Interviewer: The starting design is a nanobody with this sequence: QVQLVESGGGLVQAGGSLRLSCAASGRTRYLIFVGWFRQAPGKERESVAAISRSGGITHYADSVKGRFTISRDNSKNTVYLQMNSLKPEDTAVYYCAAVRLDLDWSESDVNYWGQGTQVTVSS

Its target is an Hpt domain-containing protein: MEQGVDTSGAAKLEAGFAKLRERFVEGLEEREEEFLNLLEVLNDPAQTEASADGIRAHAHKLHGLSGTLGYARLGSLAAQLEHHIDLILAGPRPLETGFLTELLDALLDEIQNILDDA

How does the binder sit?

Designer: It lies across a helical surface that mixes acidic side chains with leucines. Every structure and outcome here is a computed prediction, unconfirmed by experiment. Numbering runs sequentially along each chain, and all mutations are in the binder.

In the binder's CDR1 loop, Arg29 forms salt bridges with target Glu29 and Glu32, while Tyr30 lies against target Glu32, Leu36 and Leu108. In CDR2, Ser52 and Ser54 hydrogen-bond to target Glu40, and Arg53 pairs with target Glu33. In CDR3, Arg100 pairs with target Asp105, while Leu101 and Leu103 meet target Leu39.

Interviewer: What's the effect of Tyr30→His + Arg53→Tyr on binding?

Designer: Neutral, as predicted, so the starting design remains the baseline. His30 gives up the tyrosine's hydrogen bonds and packing. Tyr53 still leans on target Leu36 but loses the salt bridge to target Glu33. A new hydrogen bond from binder Arg27 to target Asn113 may partly compensate.

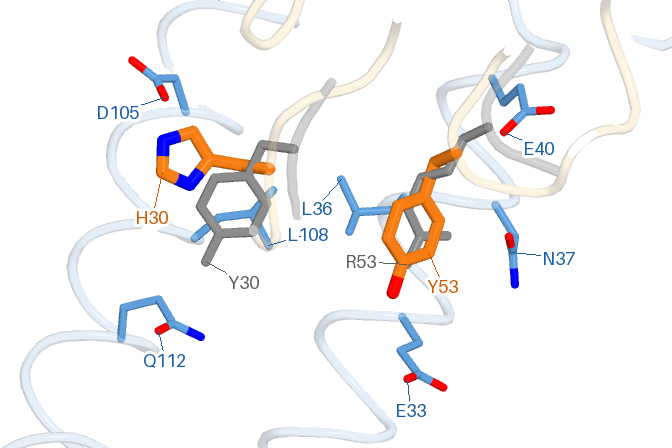
Tyr30→His + Arg53→Tyr near target Glu33, Leu36 and Leu108, with old side chains gray, new ones orange and target residues blue. In every panel, a dashed line is a polar contact in that particular model; the text follows the consensus of the predictions, so the two can differ.

Interviewer: Does Arg27→Leu + Arg53→Gln sacrifice binding strength?

Designer: Yes, predicted strength drops sharply. Binder Arg53 pairs with target Glu33 in the baseline, and Arg27 grazes target Asp109 and Asp116. The variant cannot be placed reliably, but removing positive charges beside these acids is a plausible cause.

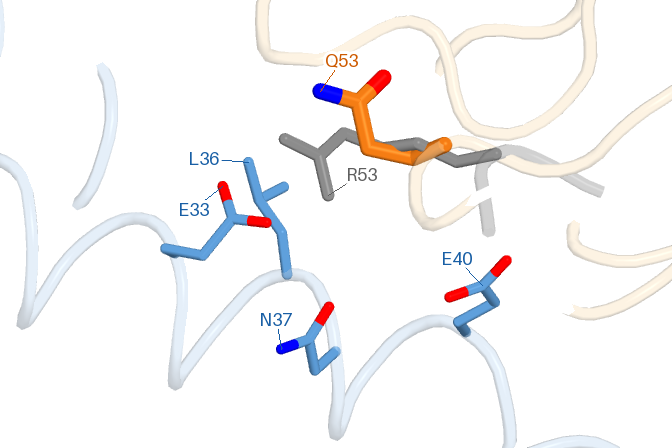
Arg53→Gln near target Glu33 and Leu36.

Interviewer: True or false: the Arg53→Trp + Ser54→Leu variant binds less tightly than the baseline.

Designer: True, it is predicted to bind far less tightly, with no dependable pose. Tryptophan lacks the charge that suits target Glu33, and leucine lacks the hydroxyl that bonds to target Glu40. Either loss could matter.

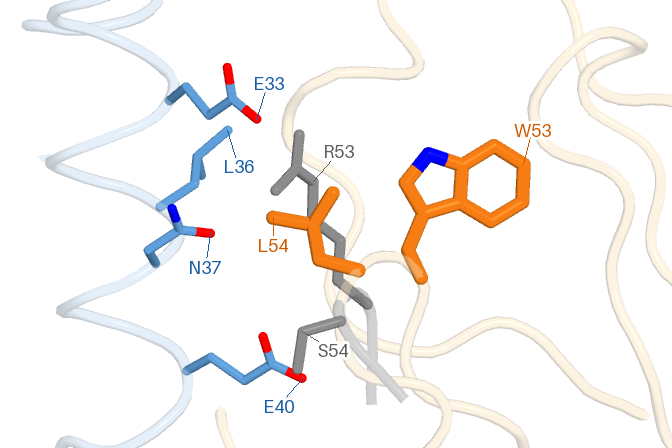
Arg53→Trp + Ser54→Leu near target Glu33, Leu36 and Glu40.

Interviewer: Does binding rise after Ser52→Asp + Asp104→Tyr?

Designer: No, predicted binding falls steeply, and the binder's position becomes uncertain. Asp52 would put a negative charge where serine donates a hydrogen bond to target Glu40, suggesting repulsion. Tyr104 also replaces a hydrogen-bonding partner of target Asn43.

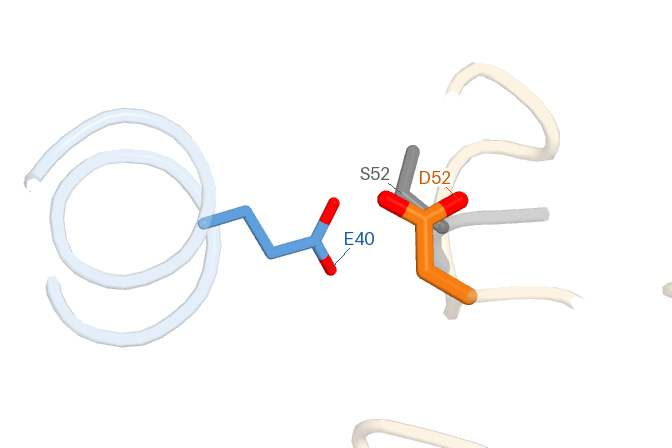
Ser52→Asp beside target Glu40.

Interviewer: What impact does Gly55→Ala + Leu101→Phe have on binding strength?

Designer: Modelled strength decreases. Binder Phe101 meets target Leu39, Asp105 and Leu108 just as leucine does, and Ala55, like glycine, only brushes target Glu40. The contacts don't explain the loss.

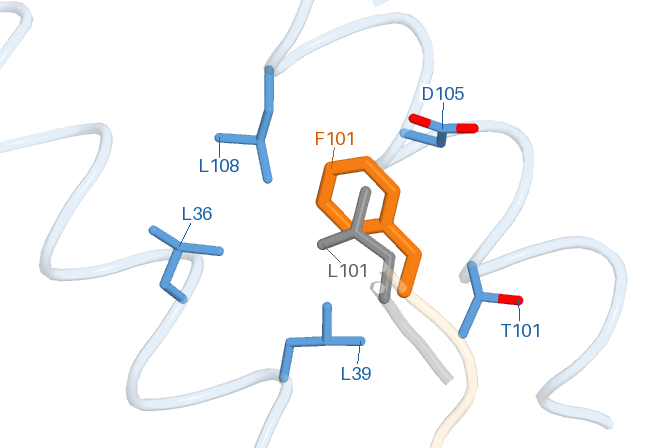
Leu101→Phe near target Leu39, Asp105 and Leu108.

Interviewer: How does Arg100→Phe + Leu101→Ile affect binding?

Designer: Negatively, in the prediction. No trustworthy pose emerges, but phenylalanine cannot preserve the salt bridge to target Asp105. Isoleucine branches closer to the backbone than leucine and may also fit differently against target Leu39 and Leu108.

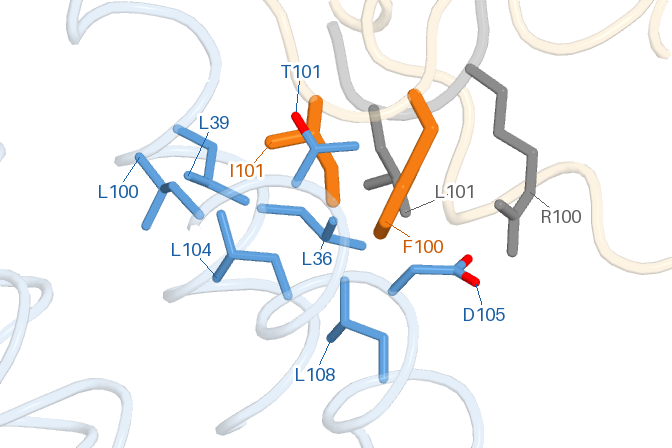
Arg100→Phe + Leu101→Ile near target Leu39, Asp105 and Leu108.

Interviewer: Does Tyr30→Arg + Asp102→Ile cost binding strength?

Designer: No, predicted strength improves, and this becomes the baseline. Binder Arg30 keeps the tyrosine's packing and backbone hydrogen bond with target Leu108, and adds salt bridges to target Glu32, Asp105 and Asp109. Its long stem and charged tip seem suited to a leucine ringed by acids. Binder position 102 makes no lasting contact before or after, though shedding a negative charge may also help.

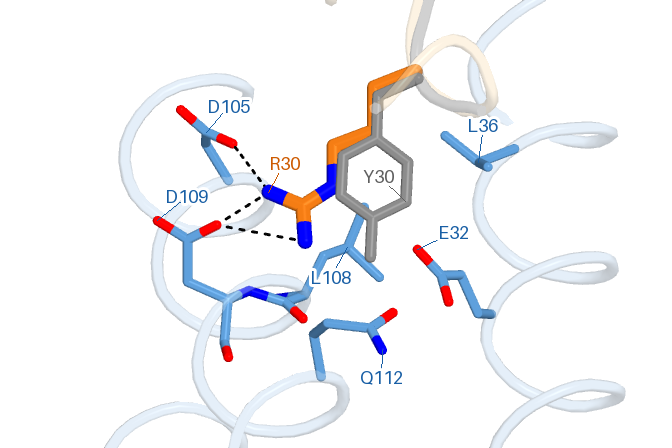
Tyr30→Arg among target Glu32, Asp105, Leu108 and Asp109.

Interviewer: True or false: Arg30→Val + Ser52→Arg loosens binding relative to that baseline.

Designer: True, the computed binding is weaker. Val30 still touches target Leu108 but forfeits the salt bridges. Arg52 gains one with target Glu40, apparently too little to compensate, and binder Leu103 loses its packing against target Leu42 and Thr97.

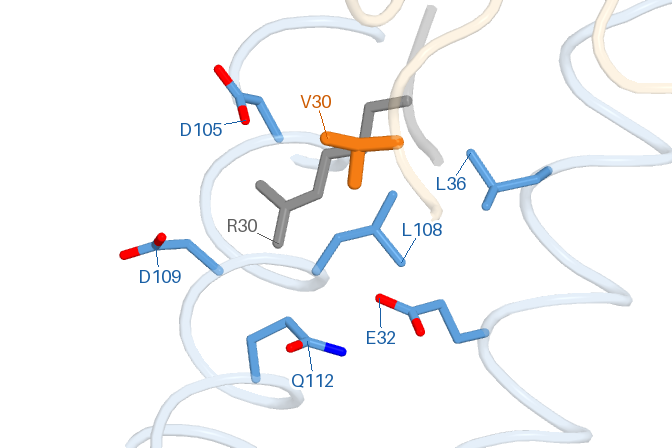
Arg30→Val among target Glu32, Asp105, Leu108 and Asp109.

Interviewer: Does binding rise with Arg27→Tyr + Asp104→Asn?

Designer: No, it is predicted to stay about flat, so the baseline holds. Tyr27 loses the arginine's salt bridge to target Asp116, while Asn104 turns a faint contact with target Asn43 into a hydrogen bond. These changes may cancel, or both may be minor.

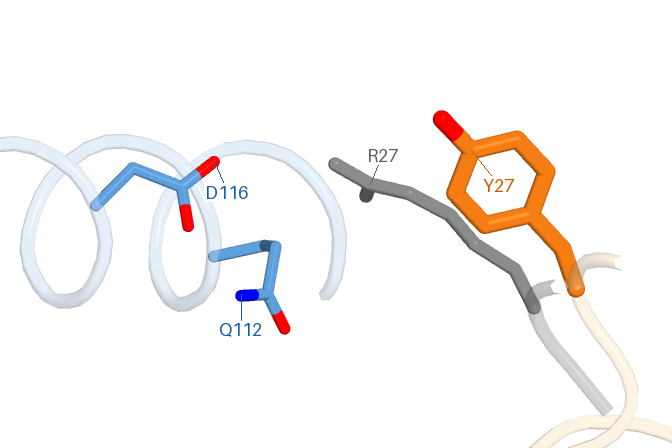
Arg27→Tyr near target Gln112 and Asp116.

Interviewer: Identify the impact of Arg29→Trp + Ile57→Thr.

Designer: Expected binding strength decreases greatly, and the pose is unresolved. In the baseline, binder Arg29 pairs with target Glu29 and Glu32, while Ile57 hardly reaches target Glu40. That makes the bulky, uncharged tryptophan the likelier cause, though this round doesn't isolate it.

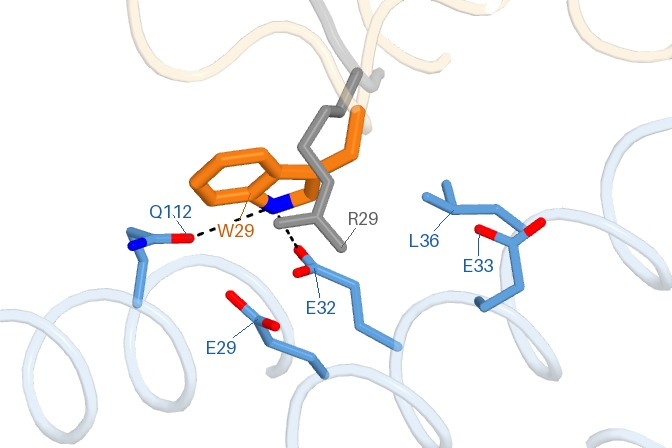
Arg29→Trp near target Glu29 and Glu32.

Interviewer: What's the effect of Ser52→Lys + Leu103→Arg?

Designer: Negative, by prediction. Binder Leu103 nestles against target Leu39, Leu42, Asn43 and Thr97, whereas Arg103 finds no stable partner, perhaps because charge suits that partly nonpolar patch poorly. Lys52 trades serine's contacts with target Glu40 for a hydrogen bond to its backbone.

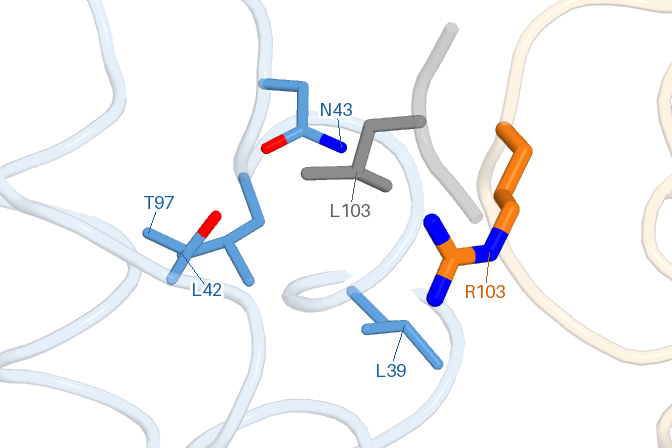
Leu103→Arg near target Leu39, Leu42, Asn43 and Thr97.

Interviewer: Is strength sacrificed with Gly56→Arg + Leu101→Phe?

Designer: Yes, much of the predicted strength goes, and there is no reliable pose to explain why. Arginine adds bulk where glycine skims target Glu40, and phenylalanine enlarges a side chain resting on target Leu39 and Asp105, so crowding is possible.

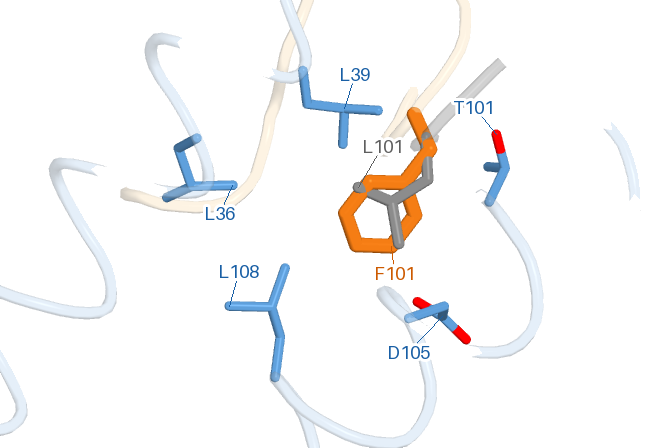
Leu101→Phe near target Leu39, Thr101 and Asp105.

Interviewer: True or false: Ile32→Val + Gly56→Asp gives weaker binding than the baseline.

Designer: True, as modelled. The shorter Val32 retains only a trace of isoleucine's contact with target Leu39. Asp56 finds no partner and may be repelled by target Glu40. Binder Arg30 also loses its bonds to target Glu32 and Leu108.

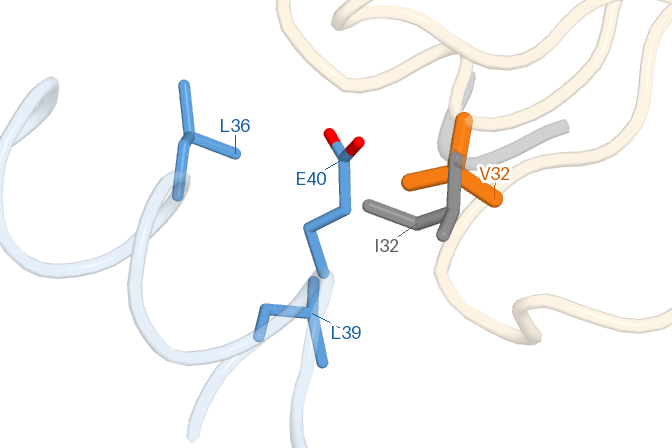
Ile32→Val near target Leu36, Leu39 and Glu40.

Interviewer: Determine whether binding rises after Leu101→Ile + Asp104→Val.

Designer: It is predicted to fall. Ile101 keeps the packing against target Leu39 and Asp105, and Val104 loses only a glancing contact with target Asn43. The cost may be indirect, since binder Arg30 loses its salt bridge to target Glu32 and binder Leu103 releases target Leu42.

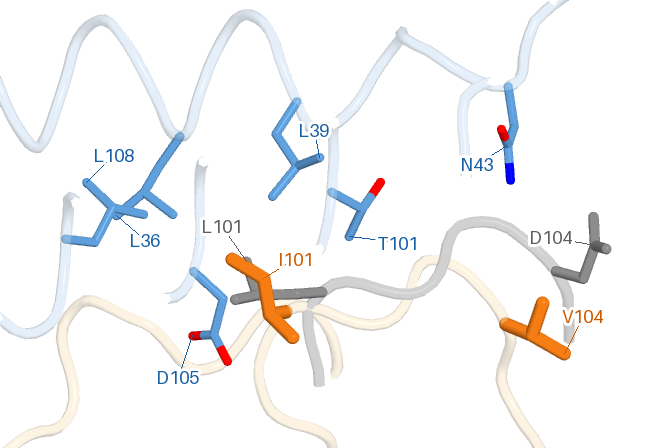
Leu101→Ile + Asp104→Val near target Leu39, Asn43 and Asp105.

Interviewer: What impact does Arg29→Asn + Arg100→Lys have?

Designer: Predicted binding strength increases greatly, making this the baseline. Asn29 replaces the salt bridges to target Glu29 and Glu32 with a hydrogen bond to the latter, while Lys100 keeps the pairing with target Asp105.

The pose also shifts. Binder Arg30 leaves target Glu32 and gains a hydrogen bond to the backbone of target Asp105, and binder Arg27 pairs with target Asp109. Binder Ile102 now rests against target Leu42, Thr97 and Leu100. The shorter side chains may permit a better seating, but neither mutation can take the credit alone.

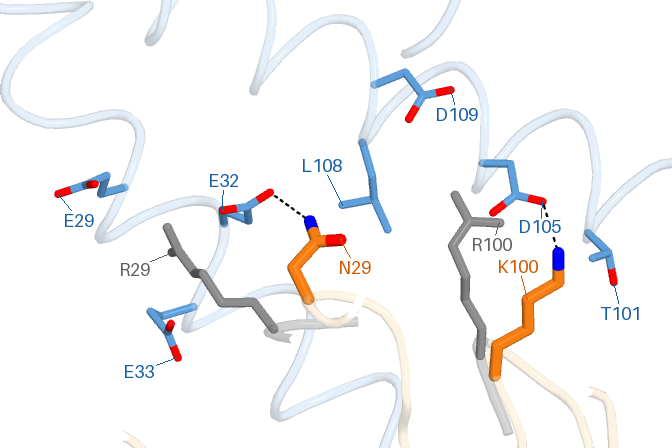
Arg29→Asn + Arg100→Lys near target Glu29, Glu32 and Asp105.

Interviewer: What's the effect of Arg30→Lys + Lys100→Tyr?

Designer: Negative, and the predicted loss is large. Lys30 reproduces the arginine's contacts, while Tyr100 exchanges the salt bridge to target Asp105 for a hydrogen bond and packing. Binder Ile102 comes away from target Leu42, Thr97 and Leu100. The lost charge and nonpolar contact could both contribute.

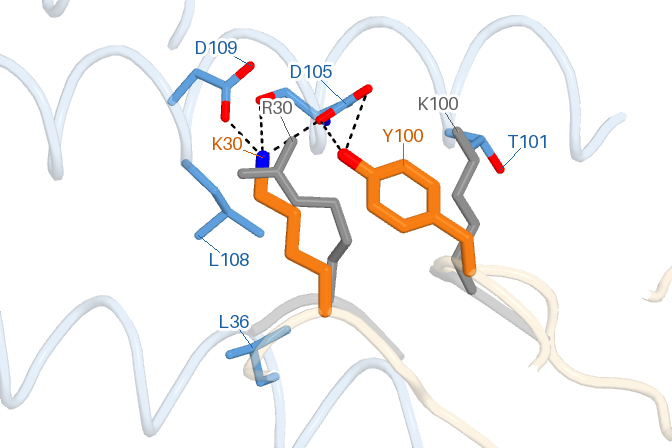
Arg30→Lys + Lys100→Tyr near target Asp105, Leu108 and Asp109.

Interviewer: Does Phe33→Leu + Leu101→Pro sacrifice strength?

Designer: Yes, modelled strength suffers badly. Leu33 loses a marginal contact with target Glu40. Pro101 stays on target Asp105 but swaps target Thr101 and Leu104 for Leu39, and binder Ile102 loses its hold on target Leu42 and Asn43. Proline's constrained backbone may be reshaping CDR3.

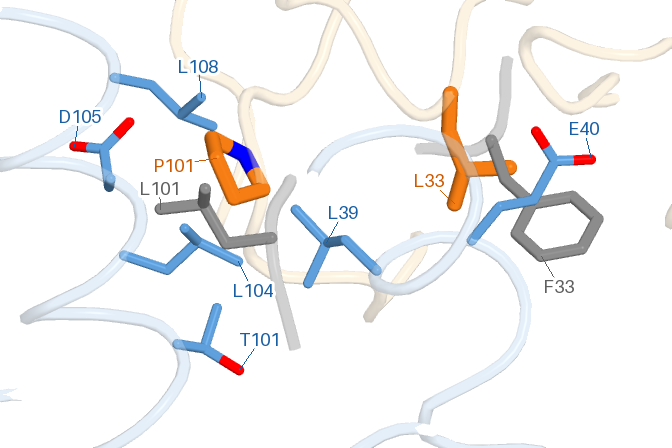
Phe33→Leu + Leu101→Pro near target Leu39, Glu40, Leu104 and Asp105.

Interviewer: True or false: the Arg30→Asn + Leu101→Tyr variant binds less tightly than the baseline.

Designer: True, far less tightly in the prediction, with no clear placement. Short, neutral asparagine cannot reproduce the salt bridges to target Asp105 and Asp109, and tyrosine may fit poorly where leucine meets target Thr101 and Leu104.

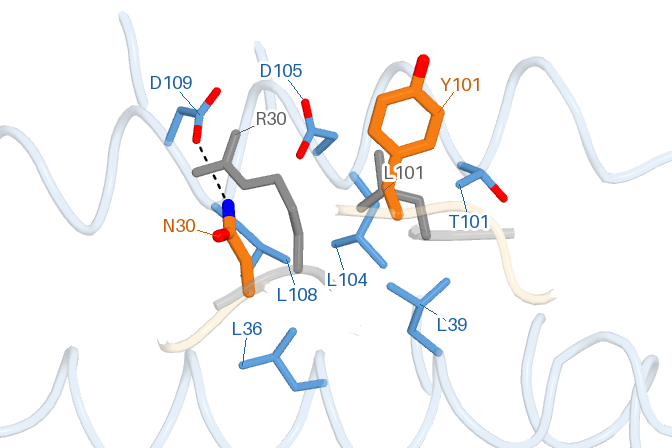
Arg30→Asn + Leu101→Tyr near target Leu104, Asp105 and Asp109.

Interviewer: Which design comes out best overall?

Designer: The one carrying Arg29→Asn + Tyr30→Arg + Arg100→Lys + Asp102→Ile. Its interface is modelled confidently, and it is predicted to bind far better than the start.

Its sequence is: QVQLVESGGGLVQAGGSLRLSCAASGRTNRLIFVGWFRQAPGKERESVAAISRSGGITHYADSVKGRFTISRDNSKNTVYLQMNSLKPEDTAVYYCAAVKLILDWSESDVNYWGQGTQVTVSS

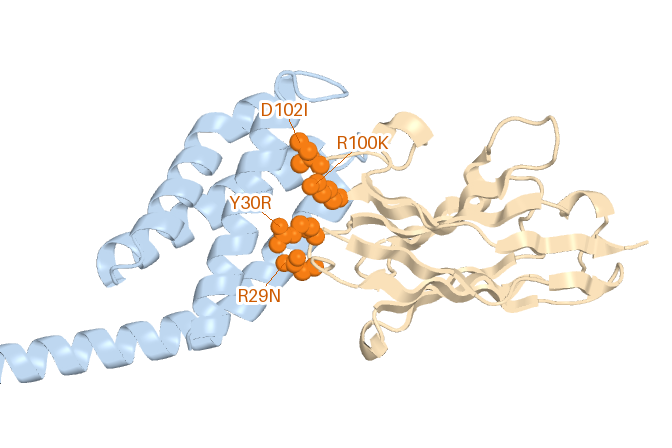
The whole final complex, with the target pale blue, the binder pale orange and side chains that differ from the start as orange spheres.

Interviewer: What does this target want from a binder?

Designer: The predictions favor positive side chains facing target Asp105 and Asp109, supplied by binder Arg27, Arg30 and Lys100, along with Arg53 facing target Glu33. Placement seems to matter more than total charge, since the best design meets target Glu32 with neutral Asn29. They also favor small hydrogen-bond donors at binder positions 52 and 54 for target Glu40, and aliphatic side chains in CDR3: Leu101 against target Thr101 and Leu104, and Ile102 against target Leu42, Thr97 and Leu100.

Because the mutations come in pairs, lessons about single positions are inferences. Still, every round replacing binder Ser52, Arg30 or Leu101 fares worse. The predictions favor keeping those residues, and avoiding acids near target Glu40, aromatic rings at binder positions 100 and 101, and proline at binder position 101.